A nanobody against the amidohydrolase PncC, edit by edit

The surface this nanobody covers on PncC, a nicotinamide-nucleotide amidohydrolase from Pseudomonadota, has three parts: a helical face rich in glutamate, neighbouring strands with hydrophobic side chains, and a polar loop. Every structure and binding outcome here is computed, not measured.

Target sequence: MKALQKLSQKLGEHLNHHNLILTTAESCTGGGVSAAITDIAGSSAWFDRAFITYSNEAKMEMLGVAEPTLVSHGAVSEETVIEMVQGAIKHSSANIGVSISGIAGPGGGSTEKPVGTVCFAWADENSWLKVATYHFDGDRAEVRHQAVEVAMKVLYEELEQRSTYSG

Starting nanobody: QVQLVQSGGGLVQAGGSLRLSCAASVRDFNFYDLGWYRQAPGKQRELVADINFFGSTNYADSGKGRFTISRDNAKNTVYLQMNRLKPEDTAVYYCHAQSVVSGGEEAWGQGTQVTVSS

The predicted pose of the binder on its target:
């Protein structure tokens, strides 16, 4: 079993155990997270939907990302992914989510946000919010793959921690 | 640099009500977790209520059922509505803001005195 499929299976077990339903808001990963999730038979028990918001217009229309946020901080920003995950939870039946926006390359980078820059937000519908910016090495495919791994691994680690303290 | 300006305190008789306000000088107010704390003479500062960026609220037992925190993102303002005030609520009240982004700012308001007379 590939490492990503094993991670998805373990994540699904935790989501199911905690009565959590996952949603995703993806940009640069293009559906890679939802593909890894749906590779697992029975994932409909813990996964609701994915929003693939590749343009700024899609982020605004589908997820309610504010235009001032995009103007002030850009699509690849912690502020944007926070609004993306808020919107994904709000516009779905899910109670936990992850959002991703980044620069997979080979173009699109700048001095401030070089190729490989990927922003993430994880949230539940209560009080949990985690935000992070990663700088991945590699080509477009490698950046996208690493982003999928991080998105799922952070969720898994959070739920593992909740099981440890509640148990 | 985040500046928090508080208003709405003062002297009130027991059983009365006050509404505290805290206006923030920030561009990205909706990316802040906000809270109200208080400090009575000789005591440590304690949480009264908080409201996160997502709108979820949390209340300390001392004010639960009597106090309501709310936020108005359009006006960059957080409020604390305090009802059925008791002499034990006498304290300096502080608003607090914490940015949710990495490396983000934390700020405290200047404090406002609330005095509840018998």
């Amino acid at each position: 079993m590939k490492a990503l499929q094993k991670l998805s299976q373990k994540l699904g077990e935790h989501l199911n155990h905690h009565n959590l339903i996952l949603t995703t808001a993806e940009s640069c990963t293009g559906g890679g997270v939802s593909a890894a999730i749906t590779d697992i038979a029975g994932s409909s028990a813990w996964f609701d939907r994915a929003f693939i918001t590749y343009s700024n217009e899609a982020k605004m229309e589908m997820l309610g990302v504010a235009e001032p946020t995009l103007v002030s901080h850009g699509a690849v920003s912690e502020e944007t992914v926070i609004e993306m995950v808020q919107g994904a939870i709000k516009h779905s039946s899910a109670n936990i989510g992850v959002s991703i926006s980044g620069i997979a390359g080979p173009g699109g980078g700048s001095t401030e946000k070089p190729v490989g820059t990927v922003c993430f937000a994880w949230a539940d519908e209560n009080s949990w919010l985690k935000v992070a910016t990663y700088h991945f090495d590699g080509d477009r495919a490698e950046v996208r793959h690493q982003a999928v791994e991080v998105a799922m691994k952070v969720l898994y680690e959070e739920l593992e921690q909740r099981s440890t303290y509640s148990g | 640099q985040v500046q928090l300006v508080q208003s709405g305190g003062g002297l009130v008789q027991a059983g009365g009500s006050l509404r505290l306000s805290c206006a923030a000088s920030v561009r990205d107010f909706n990316f802040y977790d906000l809270g109200w704390y208080r400090q009575a003479p000789g005591k440590q500062r304690e949480l009264v209520a908080d409201i996160n960026f997502f709108g979820s609220t949390n209340y300390a037992d001392s004010g639960k059922g009597r106090f309501t925190i709310s936020r108005d993102n359009a006006k960059n303002t957080v409020y604390l509505q305090m009802n059925r005030l008791k002499p034990e609520d006498t304290a300096v009240y502080y608003c607090h803001a914490q940015s949710v982004v990495s490396g983000g700012e934390e700020a405290w308001g200047q404090g406002t005195q609330v005095t509840v007379s018998s």

Numbering is sequential along each chain, not by an antibody scheme. Each trial edits the current lead, initially this starting nanobody, and is compared with it.

1. What's the call on phenylalanine 54 to arginine: keep, cut or indifferent? Cut; predicted binding worsens. The binder's Phe54, in CDR2, rests against Gln86 on the target's helical face. The variant cannot be placed reliably, so its contacts are unknown, but a flexible, charged chain may be a poor substitute for a flat ring.

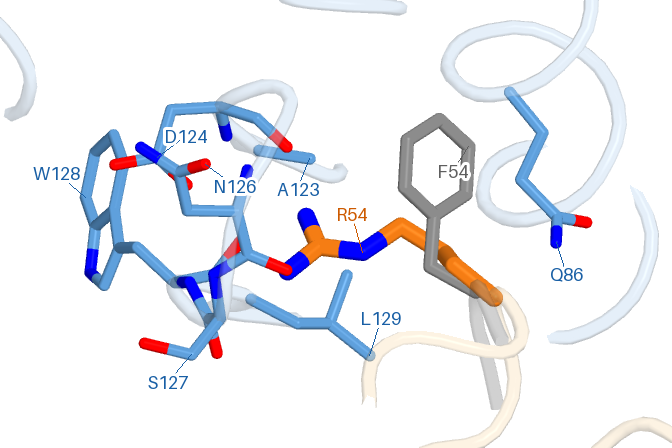
Phenylalanine 54 to arginine, overlaid on the lead's pose near target Gln86 and Leu129, with the old side chain gray, the new one orange and target residues blue. Each close-up shows one of several predicted models, with close polar atoms joined by dashes; the discussion ignores those that don't recur across predictions.

2. Should we expect valine 100 to tryptophan to leave binding intact, or change it? Change it, for the worse, by prediction. The binder's Val100, in CDR3, touches Leu129 on a target strand. Tryptophan is also hydrophobic but much larger, and may not fit; the variant's position on the target is uncertain.

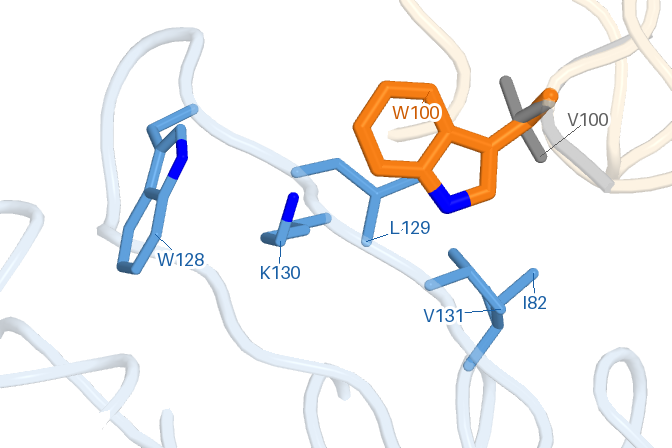
Valine 100 to tryptophan, overlaid on the lead's pose near target Ile82, Leu129 and Val131.

3. Does the asparagine 52 to histidine variant gain or lose affinity? It loses predicted affinity. The binder's Asn52, in CDR2, only grazes the target's loop at Asn126 and Ser127. So faint a contact does little to explain the loss, and the variant gives no dependable structure to inspect.

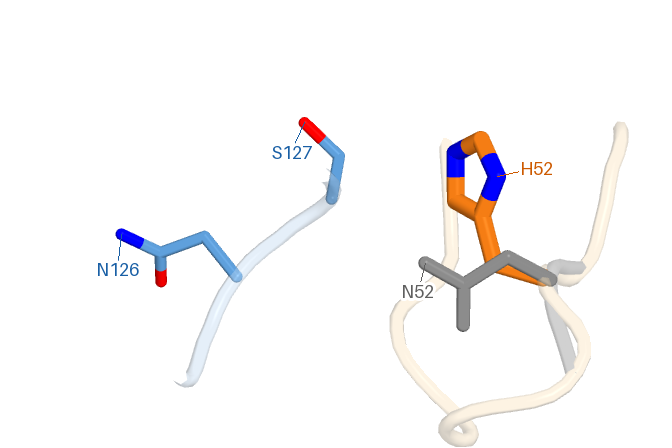
Asparagine 52 to histidine, overlaid on the lead's pose beside target Asn126 and Ser127.

4. Keep, cut or indifferent for phenylalanine 54 to leucine? Cut; computed binding weakens. Leucine preserves the hydrophobic character of the ring that meets the target's Gln86, yet the complex no longer settles into a clear arrangement. This suggests that hydrophobicity alone is not enough here.

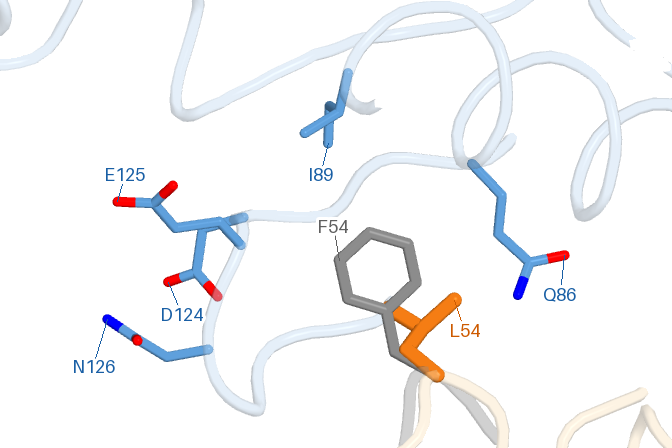
Phenylalanine 54 to leucine, overlaid on the lead's pose near target Gln86 and Ile89.

5. Will valine 101 to asparagine leave binding intact, or change it? It changes predicted binding for the worse. The binder's Val101, in CDR3, lies against the target's Glu78 and Glu79. Glutamate has a nonpolar stem behind its charged tip, which may suit valine better than a polar amide, though the variant's own contacts are unresolved.

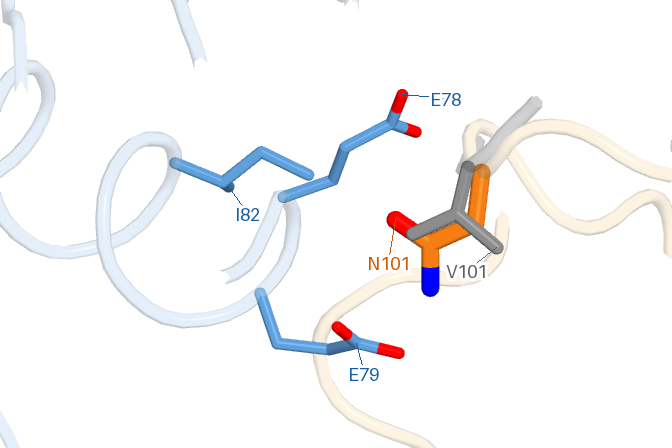
Valine 101 to asparagine, overlaid on the lead's pose near target Glu78, Glu79 and Ile82.

6. Is affinity gained or lost with valine 101 to histidine? Lost, in the model. Histidine could in principle hydrogen-bond to the target's Glu78 or Glu79, but no trustworthy pose emerges. Two polar replacements now point to a preference for valine's compact, nonpolar shape.

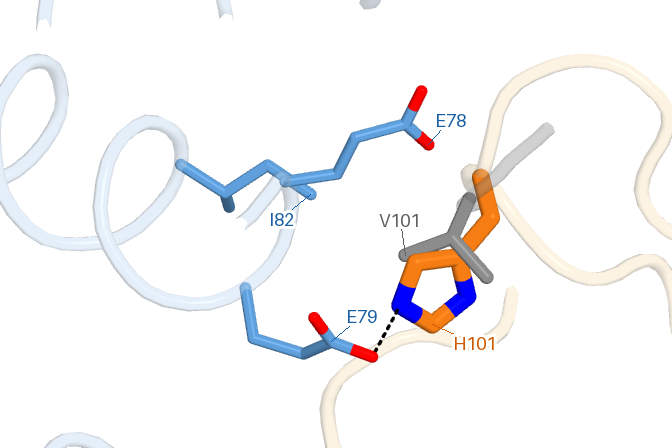
Valine 101 to histidine, with target Glu78, Glu79 and Ile82.

7. What's the call on phenylalanine 54 to lysine? Cut; binding is predicted to worsen. The ring against the target's Gln86 gives way to another long, positive chain, and placement is again uncertain. Since uncharged leucine also loses, the missing ring is a likelier cause than the charge.

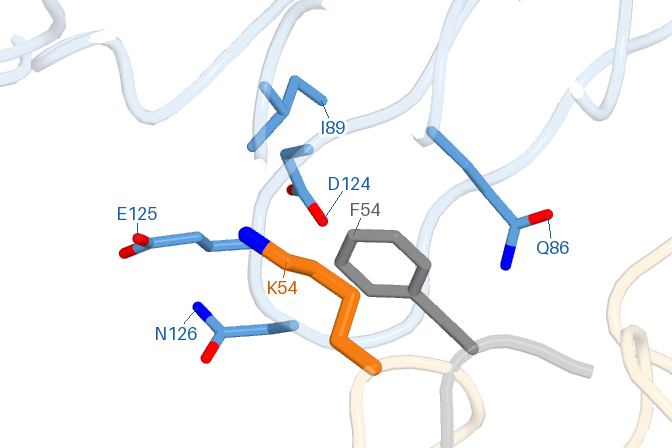
Phenylalanine 54 to lysine, with target Gln86, Ile89 and Asp124 to Asn126.

8. Should we expect serine 56 to aspartate to change binding? Yes, for the worse, by prediction. The binder's Ser56, in CDR2, hydrogen-bonds to the backbone of the target's Asn126. The variant has no reliable pose, but a negative charge may be unwelcome beside a target loop that carries Glu125.

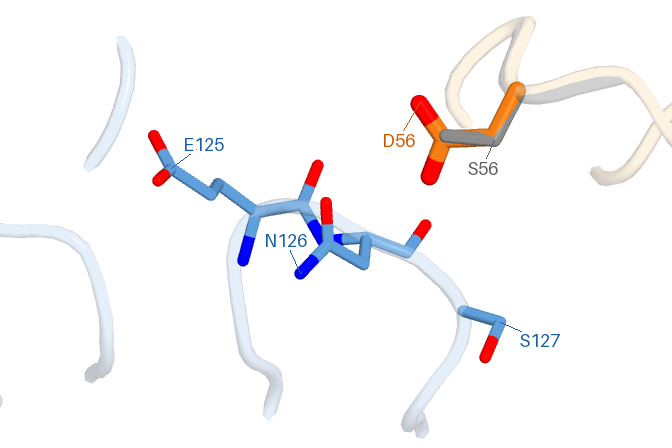
Serine 56 to aspartate, overlaid on the lead's pose beside target Glu125, Asn126 and Ser127.

9. Does phenylalanine 31 to asparagine gain or lose affinity? It loses computed affinity. The binder's Phe31, in CDR1, spreads across the target's Glu79, Ile82 and Glu83. A small amide probably cannot cover that much helix or shield the isoleucine, and the model no longer positions the binder with confidence.

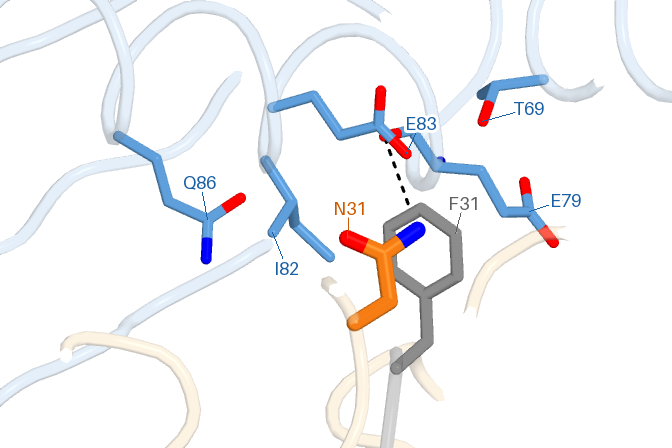
Phenylalanine 31 to asparagine, with target Glu79, Ile82 and Glu83.

10. Keep, cut or indifferent for aspartate 28 to glutamine? Cut; modelled binding worsens. The binder's Asp28, in CDR1, hydrogen-bonds to the target's His73 but sits near the like-charged Glu79. Glutamine removes that charge, yet its contacts remain unresolved. Perhaps the short, acidic link to histidine is worth more than the repulsion costs.

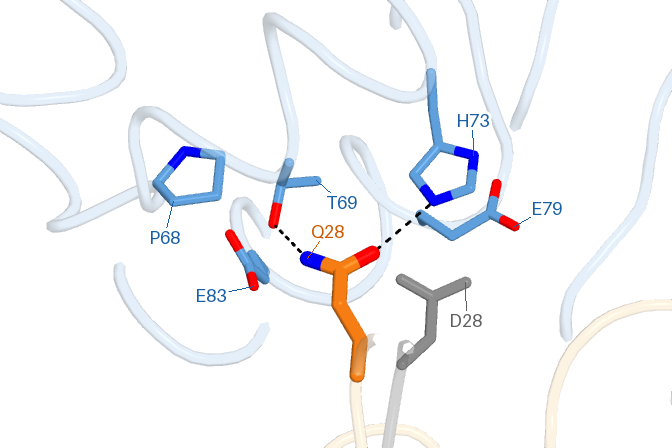
Aspartate 28 to glutamine, with target Thr69, His73 and Glu79.

11. Will serine 56 to leucine leave binding intact, or change it? It changes predicted binding for the better, and this variant becomes the current lead. The hydrogen bond to the target's Asn126 backbone is replaced by leucine nestling against Asn126 and Ser127. Elsewhere, the binder's Arg27 gains a hydrogen bond to the target's Ser72. Given the aspartate result, the loop seems to favor uncharged bulk, although the distant bond may also contribute.

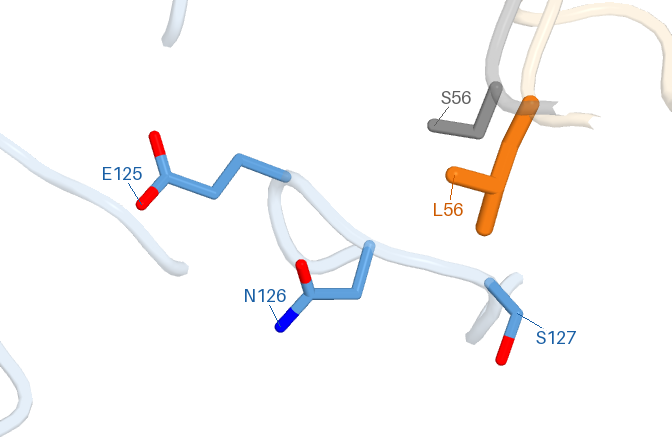
Serine 56 to leucine, with target Glu125, Asn126 and Ser127.

12. Is affinity gained or lost with phenylalanine 31 to leucine plus phenylalanine 53 to serine? Lost, by a large predicted margin. In the current lead, Phe31 covers the target's Thr69, Glu79, Ile82 and Glu83, while Phe53 in CDR2 meets Ile82, Gln86 and Leu129. Shrinking both probably strips away much of the hydrophobic contact. No clear pose remains, and neither edit can be blamed alone.

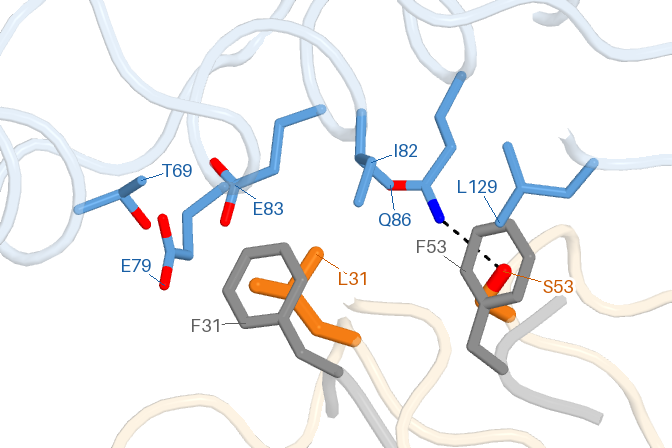
Phenylalanine 31 to leucine and phenylalanine 53 to serine, with target Glu79, Ile82, Glu83, Gln86 and Leu129.

13. What's the call on arginine 27 to glycine? Cut; predicted binding worsens sharply. Glycine has no side chain to make the hydrogen bond from the binder's Arg27 to the target's Ser72. It may also loosen CDR1, which could help explain so large a drop, but the variant's structure is too uncertain to tell.

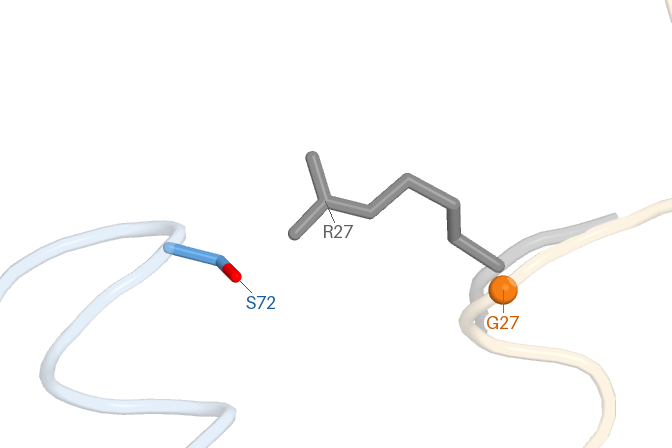
Arginine 27 to glycine, overlaid on the lead's pose near target Ser72.

14. Should we expect phenylalanine 54 to threonine to leave binding intact? No; computed binding becomes far worse. Small, polar threonine offers little of the surface that Phe54 presents to the target's Gln86, and the variant cannot be placed dependably. Charged, aliphatic and polar replacements have all lost, suggesting a need for the aromatic ring.

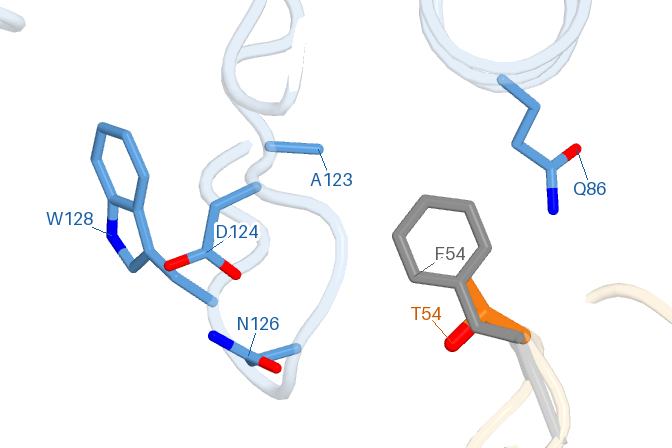
Phenylalanine 54 to threonine, overlaid on the lead's pose near target Gln86 and Trp128.

15. Does phenylalanine 53 to leucine gain or lose affinity? It gains predicted affinity and joins Leu56 in the current lead. Where the binder's Phe53 reaches the target's Ile82, Gln86 and Leu129, leucine keeps only Leu129. Fewer contacts do not explain a gain, but the smaller hydrophobic side chain may let its neighbours settle better.

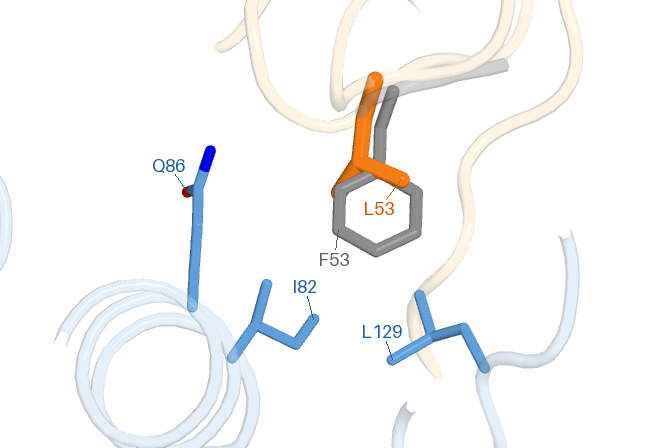
Phenylalanine 53 to leucine, with target Ile82, Gln86 and Leu129.

16. Keep, cut or indifferent for asparagine 30 to tryptophan plus valine 101 to isoleucine? Cut; modelled binding falls steeply. The binder's Asn30, in CDR1, starts out hydrogen-bonded to the target's Glu83 but by now only brushes it, while Val101 still rests on Glu78 and Glu79. Both edits add bulk, and either might crowd the helical face. With no reliable pose, their effects cannot be separated.

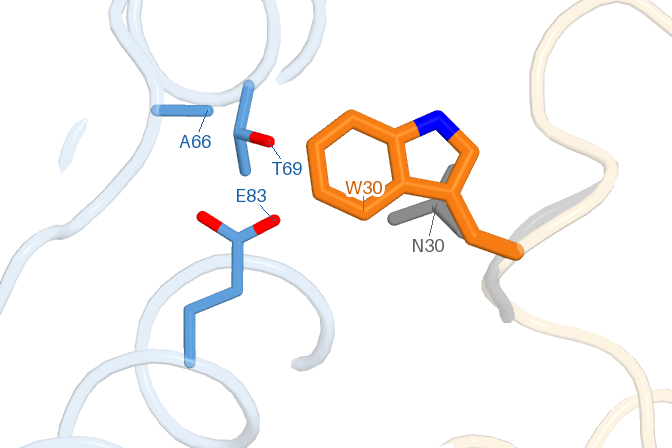
Asparagine 30 to tryptophan, overlaid on the lead's pose near target Ala66, Thr69 and Glu83.

17. Will aspartate 33 to asparagine plus serine 102 to threonine leave binding intact, or change it? The pair changes predicted binding for the better, and both edits enter the current lead. Binder position 33, in CDR1, makes no lasting target contact before or after. In CDR3, Thr102 keeps serine's backbone and side-chain hydrogen bonds to the target's Glu78. Shedding a negative charge may help against an acidic surface, or threonine may steady the loop, but the contacts do not say which matters.

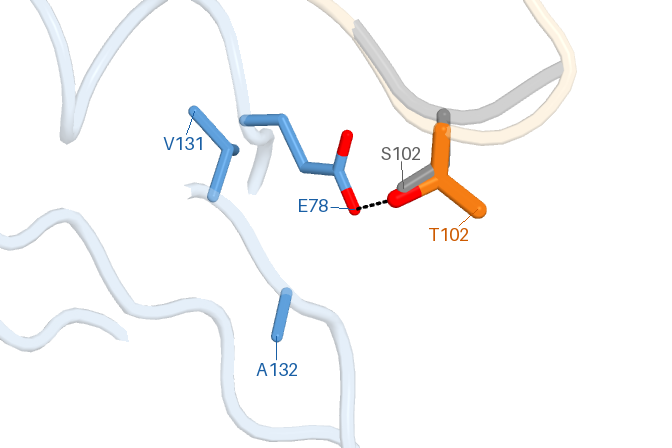
Serine 102 to threonine, with target Glu78, Val131 and Ala132.

The best design overall carries Asn33, Leu53, Leu56 and Thr102. It is predicted to bind far better than the starting nanobody, though confidence in its modelled interface is only moderate.

Final nanobody: QVQLVQSGGGLVQAGGSLRLSCAASVRDFNFYNLGWYRQAPGKQRELVADINLFGLTNYADSGKGRFTISRDNAKNTVYLQMNRLKPEDTAVYYCHAQSVVTGGEEAWGQGTQVTVSS

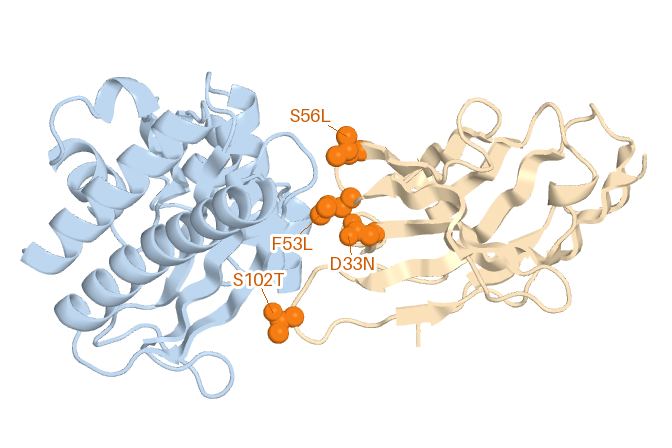
The final complex, with the target pale blue, the binder pale orange and the side chains that differ from the start as orange spheres.

So what does PncC want from a binder? On the helical face, the predictions favor aromatic rings at binder positions 31 and 54. In the final design, Phe31 covers the target's Glu79, Ile82 and Glu83, and Phe54 meets Ile82 and Gln86. Modest hydrophobic side chains are favored elsewhere: Leu53 and Val100 against the target's Leu129, Val101 against Glu78 and Glu79, and Leu56 against Asn126 and Ser127.

The polar anchors are the binder's Asp28, bonded to the target's His73, and a hydroxyl-bearing residue at 102, bonded to Glu78. The binder's Arg27 and Asn52 also look worth keeping, although neither is among the final design's main contacts. The predictions argue against losing the ring at 31 or 54, tryptophan at 100, polar replacements at 101 and a negative charge at 56.